The surface covered by the binder centres on a helical face that mixes exposed hydrophobic side chains with polar ones, bordered by loops and a short stretch of sheet. It belongs to an Immunity protein 63 domain-containing protein from Xanthomonadaceae, and the binder is a nanobody, numbered sequentially along its chain. Every structure here is modelled, and every effect comes from comparing predicted interfaces, with nothing measured.

Target sequence: MCDKLGHEWPLYAVPRHDGSPHVEVSGDQLSYVVTERGSEFERRTTTSQDDLLYWLTSDMVFSLAGHYELNHREAGRDFRRIMFARELELMGRINPAWRERKEAEILDILARHPYRDENEA

Starting nanobody: QVQLVESGGGLVQAGGTLKLSCAASGSISRFYVMAWYRQAPGKQRELVASITSGGTTNYADSVKGRFTISKDNAENTLYLRMNSLKPEDTAVYYCKALRMFGGLPVDYWGQGTQVTVSS

Predicted structure:
């Protein structure tokens, strides 16, 4: 997973309580779980290994895309333009089906939160 | 509800060392990218160093080899260790953090800490 992106990302089977995700397995149920300071923020459950891997990979891709955008920010343009394009590029390197899945999610986000470019007055 | 609070700035002679800290306060939050920026008088704010949640770093050419960005995952605290400081490093230093809400990226900024390097 991370080798195609040139980065190492830890995968944890126990809570770290630092906002890092961990995986819980119960029978055929796979859960993506995020905890911080002993509190659970998020839990997603599936029977699909593809879903679990997609969710873990999405976190990594989000961080890398945010990092990329930081170093390539364009004045007057919504920073999400560069960031979302980079997420799609990275996902495409890993798994073309995951690129398509991410693109659908981004379109849904943009339907509710359209880009807002800013011009100087 | 998230507040980023920088500390550790001050006055130091050229060649000296400082360590800046940035701590999140208020609600517990998840940060995907954190960064240090600086702004000198009369100049635009510039990226100094950045780090992902997975530990990938980047540095501006002007600070590479002298500055080190790091984070304490358990304390949700970002650090910038600044060695071999030069008068040109004088600036207000700002912490920035990237958070996500259902895929939506949101940036947060601290209020800044002053670093002054005397010759």

At the outset, CDR1 meets the target's Glu36, Asp59 and Ser63, CDR2 lies against its Ser63 and His67, and CDR3 covers its Phe62, Phe79 and Met83. Each design is compared with its parent, the best sequence up to that point.

Mutating serine 53 to tyrosine in CDR2 gives a predicted loss. The serine hydrogen-bonds to the target's Ser63, whereas the tyrosine lies against target Trp9, Ser20 and Pro21. The binder's Arg30 also comes near the like-charged target Arg44. The large ring may be hard to accommodate without disturbing its neighbours, and the parent is retained.

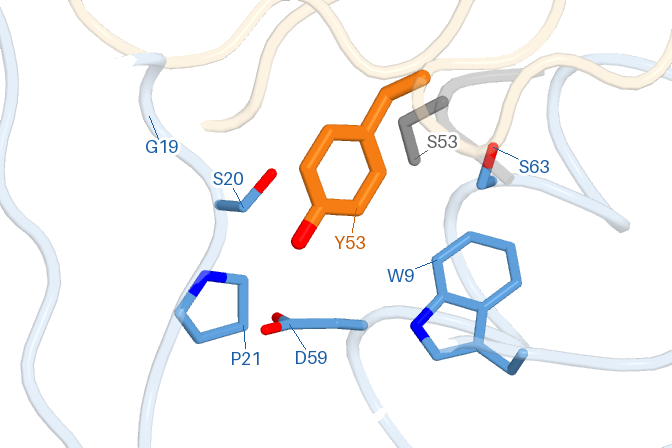
Serine 53 to tyrosine near target Trp9, Ser20, Pro21 and Ser63, with the old side chain in gray, the new one in orange and target residues in blue. The close-ups each come from a single predicted structure, whose polar contacts are dashed; only those that persist from model to model count as bonds in the text.

Combining tyrosine 32 to asparagine in CDR1 with serine 53 to tyrosine produces a large predicted loss. The binder's Tyr32 rests on target Asp59, Phe62 and Ser63 and hydrogen-bonds to Asp59. Asparagine keeps contact with Phe62 and Ser63 but loses Asp59, while Tyr53 only grazes the surface. Hydrogen bonds from binder Arg30 to the target's own Tyr32, and from binder Asn58 to target Asn71, also disappear. The loss exceeds that of Tyr53 alone, suggesting that asparagine is too short for this site.

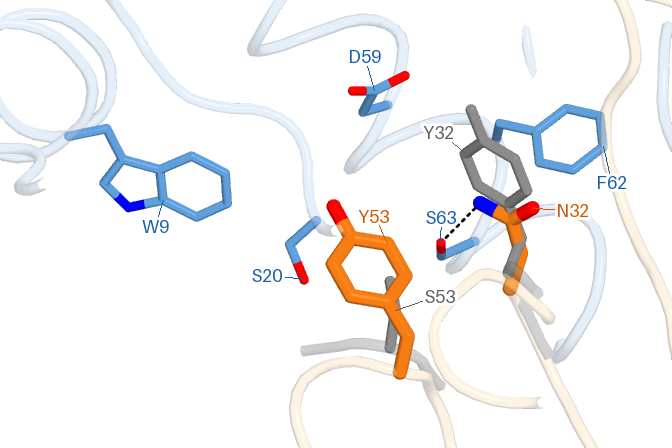
Tyrosine 32 to asparagine and serine 53 to tyrosine, with target Trp9, Asp59, Phe62 and Ser63.

For glycine 54 to leucine in CDR2, the predicted effect is neutral. Leucine settles against target Trp9, which glycine only brushes, but binder Arg30 loses its hydrogen bond to target Tyr32. These and other small shifts may cancel, and the glycine stays.

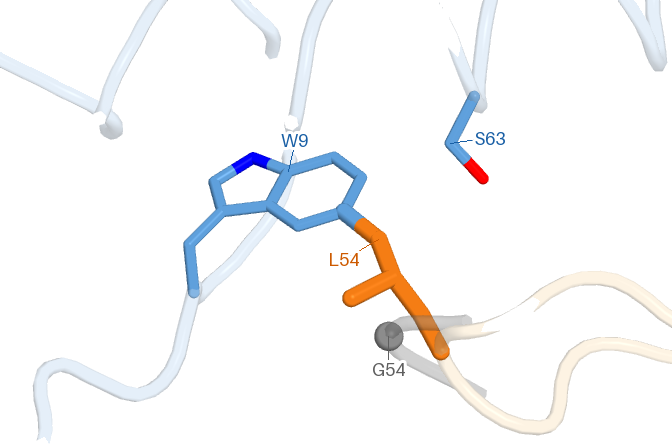
Glycine 54 to leucine, with target Trp9 and Ser63.

Two CDR2 mutations together, threonine 52 to alanine and threonine 57 to serine, yield a predicted gain. Thr52 lies against target Ser63 and His67, and alanine keeps only the His67 contact. Position 57 goes from grazing His67 to having no consistent partner. Smaller side chains might let the loop sit more comfortably on the helix, but the contacts do not explain the gain, and neither mutation can be credited alone. This design becomes the parent.

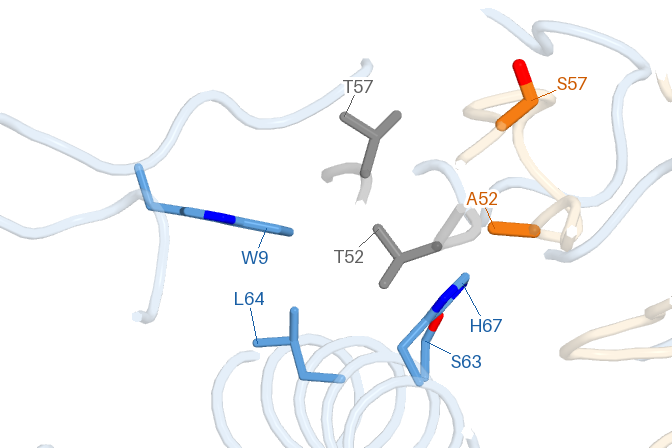
Threonine 52 to alanine and threonine 57 to serine, with target Ser63, Leu64 and His67.

Tyrosine 32 to methionine, paired with serine 53 to tyrosine, brings a large predicted loss. Methionine covers the same target residues as the ring, plus Trp9, but cannot replace the hydrogen bond to Asp59. Ser53 has no consistent contact in this parent, while Tyr53 meets target Trp9 and hydrogen-bonds to Ser20 and, through its backbone, Ser63. Elsewhere, binder Arg30 releases target Gly19, and binder Leu104 releases target Ile109. Both replacements of Tyr32 forfeit the Asp59 bond, which points to its importance, although neither is tested without Tyr53.

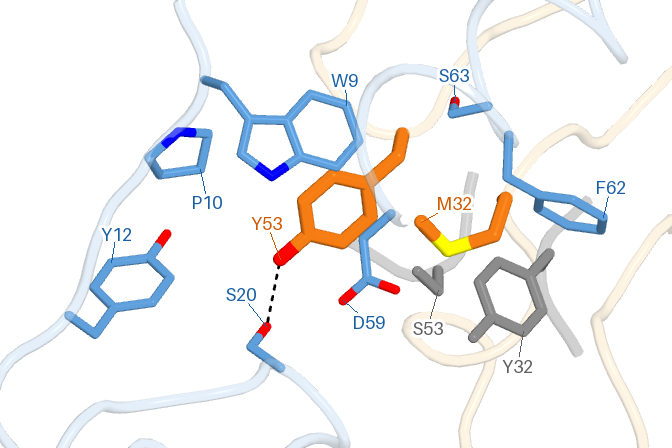
Tyrosine 32 to methionine and serine 53 to tyrosine, with target Trp9, Ser20, Asp59, Phe62 and Ser63.

In CDR3, the predicted effect of methionine 100 to alanine is positive. Both side chains rest on target Phe62, so a methyl group suffices for that contact, and the long methionine may simply crowd the site. The gain comes even though binder Arg30 loses its hydrogen bond to the backbone of target Gly19. Ala100 is carried forward.

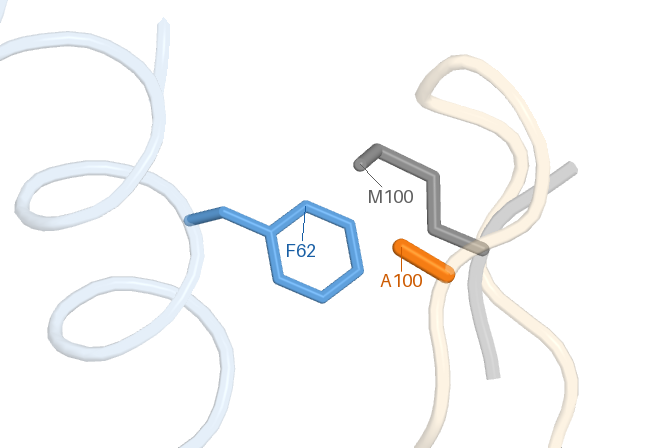
Methionine 100 to alanine beside target Phe62.

At the same position, alanine 100 to tyrosine causes a large predicted loss. Alanine sits against target Phe62, but with tyrosine the complex cannot be modelled with confidence, so no new contacts can be assigned. The order of alanine, methionine and tyrosine suggests that space here is limited.

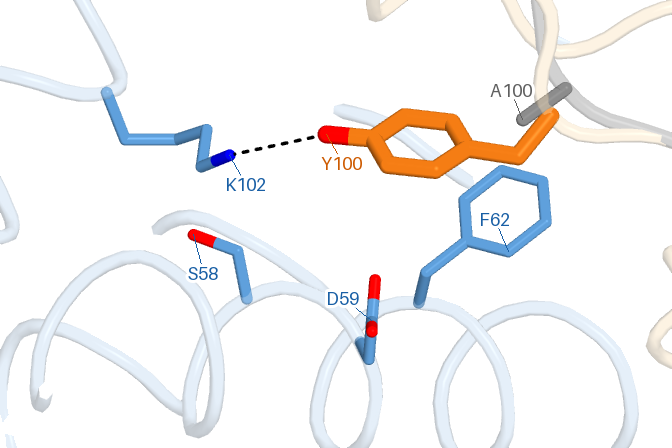
Alanine 100 to tyrosine, with target Ser58, Asp59, Phe62 and Lys102.

A predicted loss follows from glycine 102 to valine, also in CDR3. Each residue only skims target Ile109, and the framework's Tyr37 loses contact with target Arg73. The local contacts offer no explanation, though a side chain branched next to the backbone could restrict the shape of the loop.

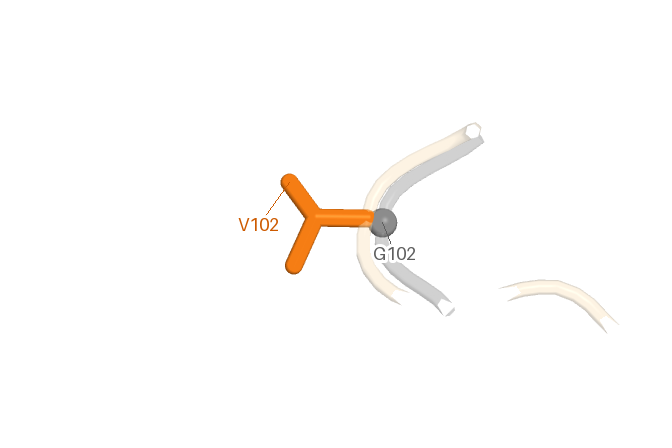
Glycine 102 to valine, with no target residue close enough to be drawn.

Aspartate 107 to proline in CDR3 leaves the prediction essentially unchanged. Proline keeps the contact with target Phe79 but gives up the salt bridge to Arg73. Binder Tyr37 parts from target Leu70 and Arg73, while binder Tyr32, Val33 and Ser50 add contacts along the helix. The salt bridge therefore appears dispensable, or at least easily compensated. The parent stands.

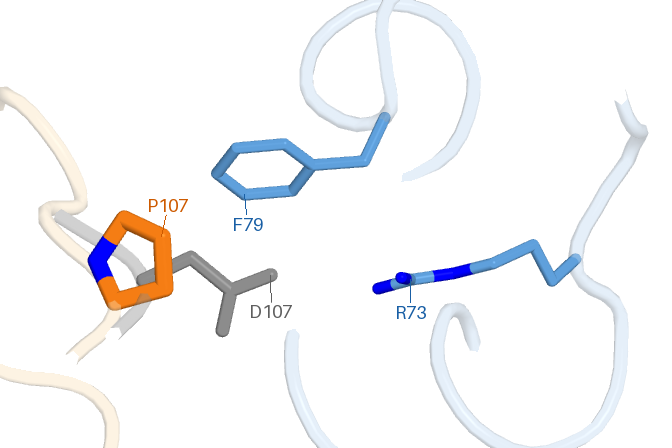
Aspartate 107 to proline, with target Arg73 and Phe79.

With leucine 98 to histidine in CDR3, the predicted effect is strongly negative. Leucine nestles among target Phe62, Phe79 and Met83, whereas the histidine design has no reliable modelled placement. A polar ring probably suits this hydrophobic cluster poorly, since burying its nitrogens without partners is costly.

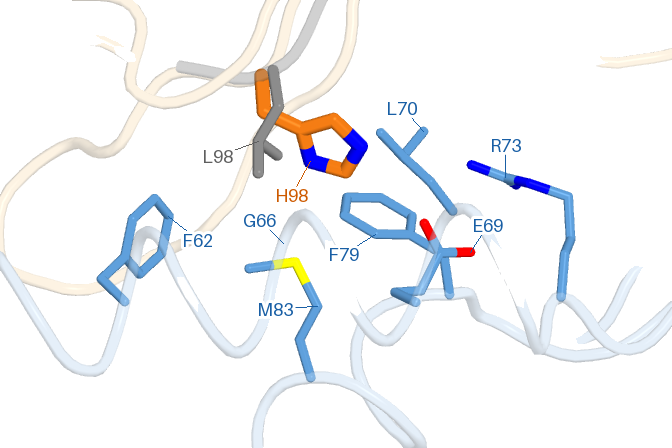
Leucine 98 to histidine, with target Phe62, Leu70, Phe79 and Met83.

Valine 33 to proline in CDR1 and alanine 52 to proline in CDR2 together give a predicted loss. Pro33 keeps the valine's contacts with target His67 and Leu70 and adds Gly66, but Pro52 leaves His67 and only brushes Ser63. Among other shifts, binder Tyr32 no longer rests on target Asp59, and binder Lys96 loses a salt bridge to target Glu69. Proline's rigid backbone may distort either loop, but the two effects cannot be separated.

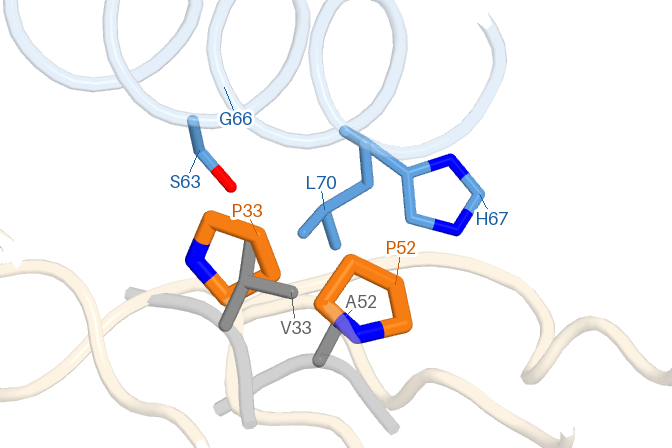
Valine 33 to proline and alanine 52 to proline, with target Ser63, Gly66, His67 and Leu70.

Changing aspartate 107 to tryptophan results in a predicted gain. The salt bridge to target Arg73 goes, and the indole spans target Leu70 and Phe79. Binder Val33 and Tyr37 give up some contacts with Leu70, while CDR1 adds contacts with target Pro21, Glu36 and Ser63. Because proline also removes the charge without any gain, the benefit plausibly comes from covering more hydrophobic surface. Trp107 joins the parent.

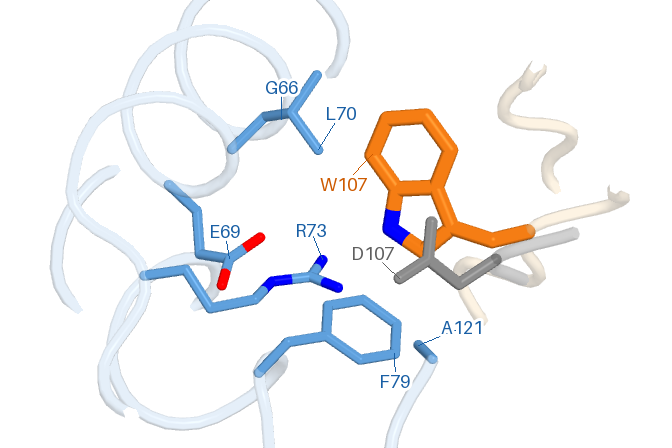
Aspartate 107 to tryptophan, with target Leu70, Arg73 and Phe79.

Glycine 102 to arginine shows neither a predicted gain nor a loss. Like glycine, arginine hardly reaches target Ile109. Its tolerance argues that the earlier loss with valine reflects branching rather than size. The glycine is kept.

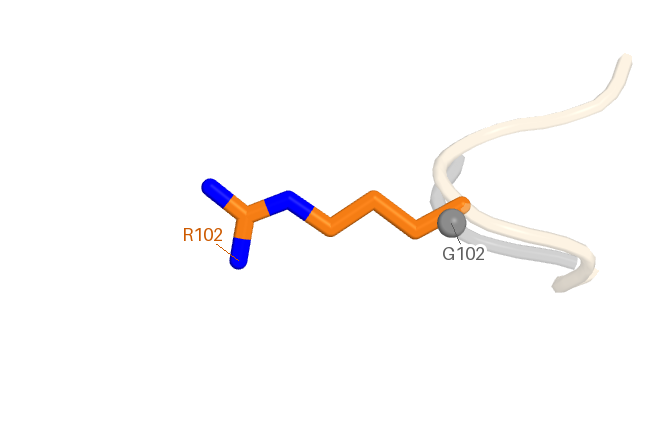
Glycine 102 to arginine, with no target residue near enough to appear.

The predicted effect of serine 53 to threonine is negligible. In this parent, serine hydrogen-bonds to target Ser63 through both its side chain and its backbone. Threonine keeps the backbone bond and trades the other for contact with target Trp9, an apparently even exchange that is not adopted.

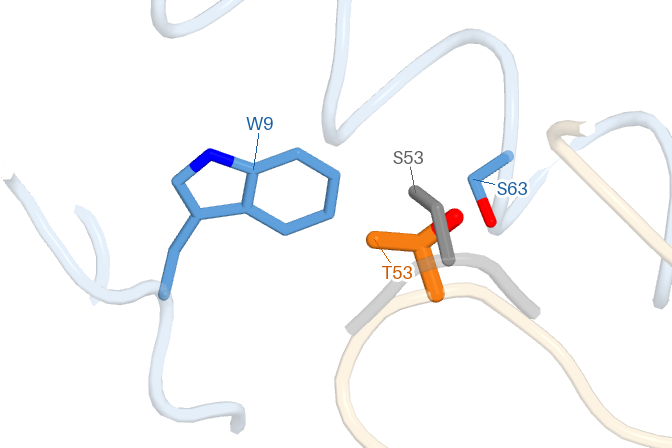
Serine 53 to threonine, with target Trp9 and Ser63.

In CDR1, isoleucine 28 to proline makes no appreciable predicted difference. Both residues lie on target Glu36 and Phe41, so this edge of the sheet seems to accept either nonpolar shape. Isoleucine remains.

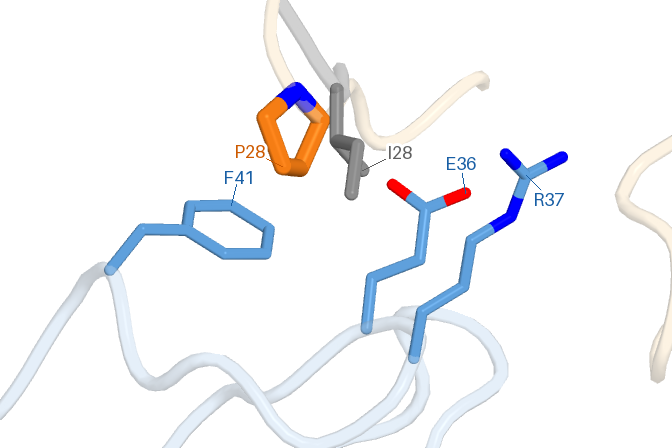
Isoleucine 28 to proline, with target Glu36, Arg37 and Phe41.

Glycine 54 to valine is neutral in the prediction. Glycine grazes target Trp9, while valine reaches Met60 and Leu64. As with leucine here, added hydrophobic contact at the rim brings no evident benefit, and the parent is unchanged.

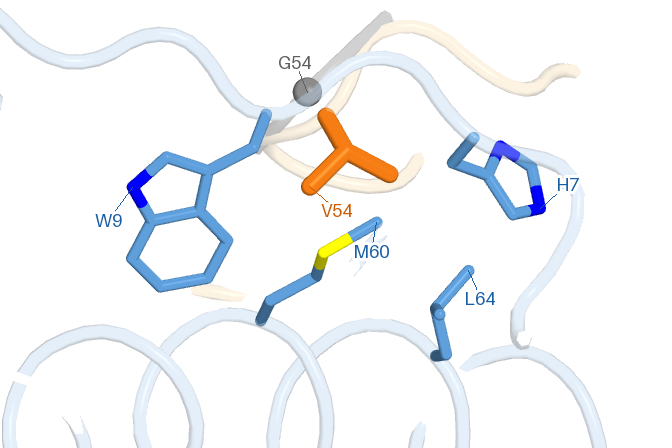
Glycine 54 to valine, with target Trp9, Met60 and Leu64.

For serine 53 to leucine, the predicted effect is again neutral, and the serine is retained. Leucine lies against target Trp9 and Ser63, keeping the backbone hydrogen bond but not the side-chain one. The serine hydroxyl thus seems inessential, so the loss with tyrosine more likely reflects the bulk of its ring.

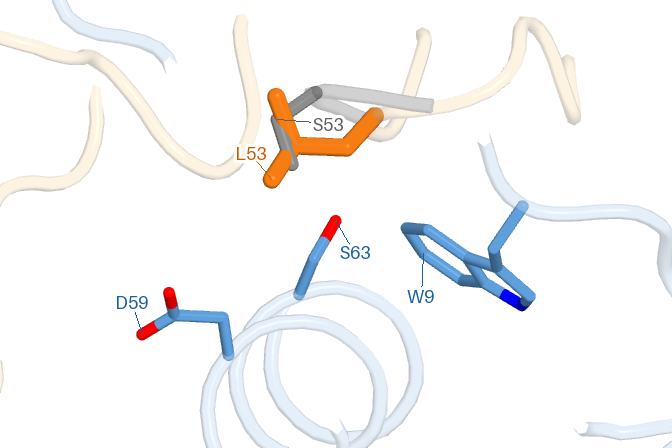
Serine 53 to leucine, with target Trp9, Asp59 and Ser63.

The best design overall carries threonine 52 to alanine, threonine 57 to serine, methionine 100 to alanine and aspartate 107 to tryptophan. It shows a large predicted gain over the starting nanobody, and its interface is modelled with confidence.

Final nanobody: QVQLVESGGGLVQAGGTLKLSCAASGSISRFYVMAWYRQAPGKQRELVASIASGGTSNYADSVKGRFTISKDNAENTLYLRMNSLKPEDTAVYYCKALRAFGGLPVWYWGQGTQVTVSS

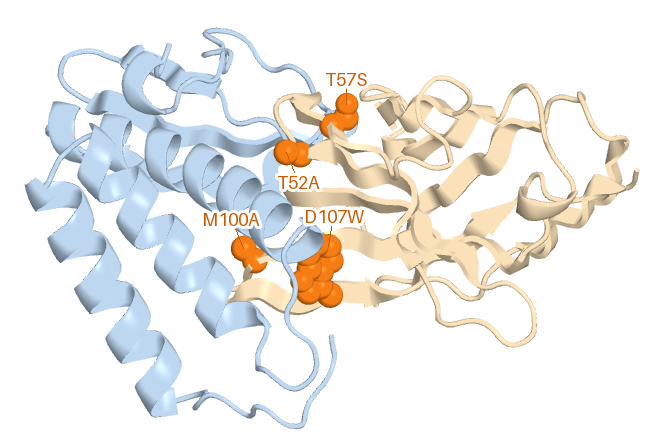
The final complex, with the target in pale blue, the binder in pale orange and the side chains that differ from the start as orange spheres.

The predictions favor a binder that covers the target's hydrophobic patch of Phe62, Leu70, Phe79 and Met83 with well-fitted side chains: leucine at 98, a residue as small as alanine at 100 and a broad aromatic at 107, alongside the untested Pro105. Beside this patch, they favor tyrosine at binder position 32, hydrogen-bonded to target Asp59, which also forms a salt bridge with binder Arg30. The small pair of Ala52 and Ser57 is preferred in CDR2, while positions 28, 53 and 54 allow some variety without predicted benefit. The changes to avoid are a polar ring at 98, tyrosine at 53 or 100, valine at 102, prolines at 33 and 52 together, and replacement of Tyr32, at least in the company of Tyr53.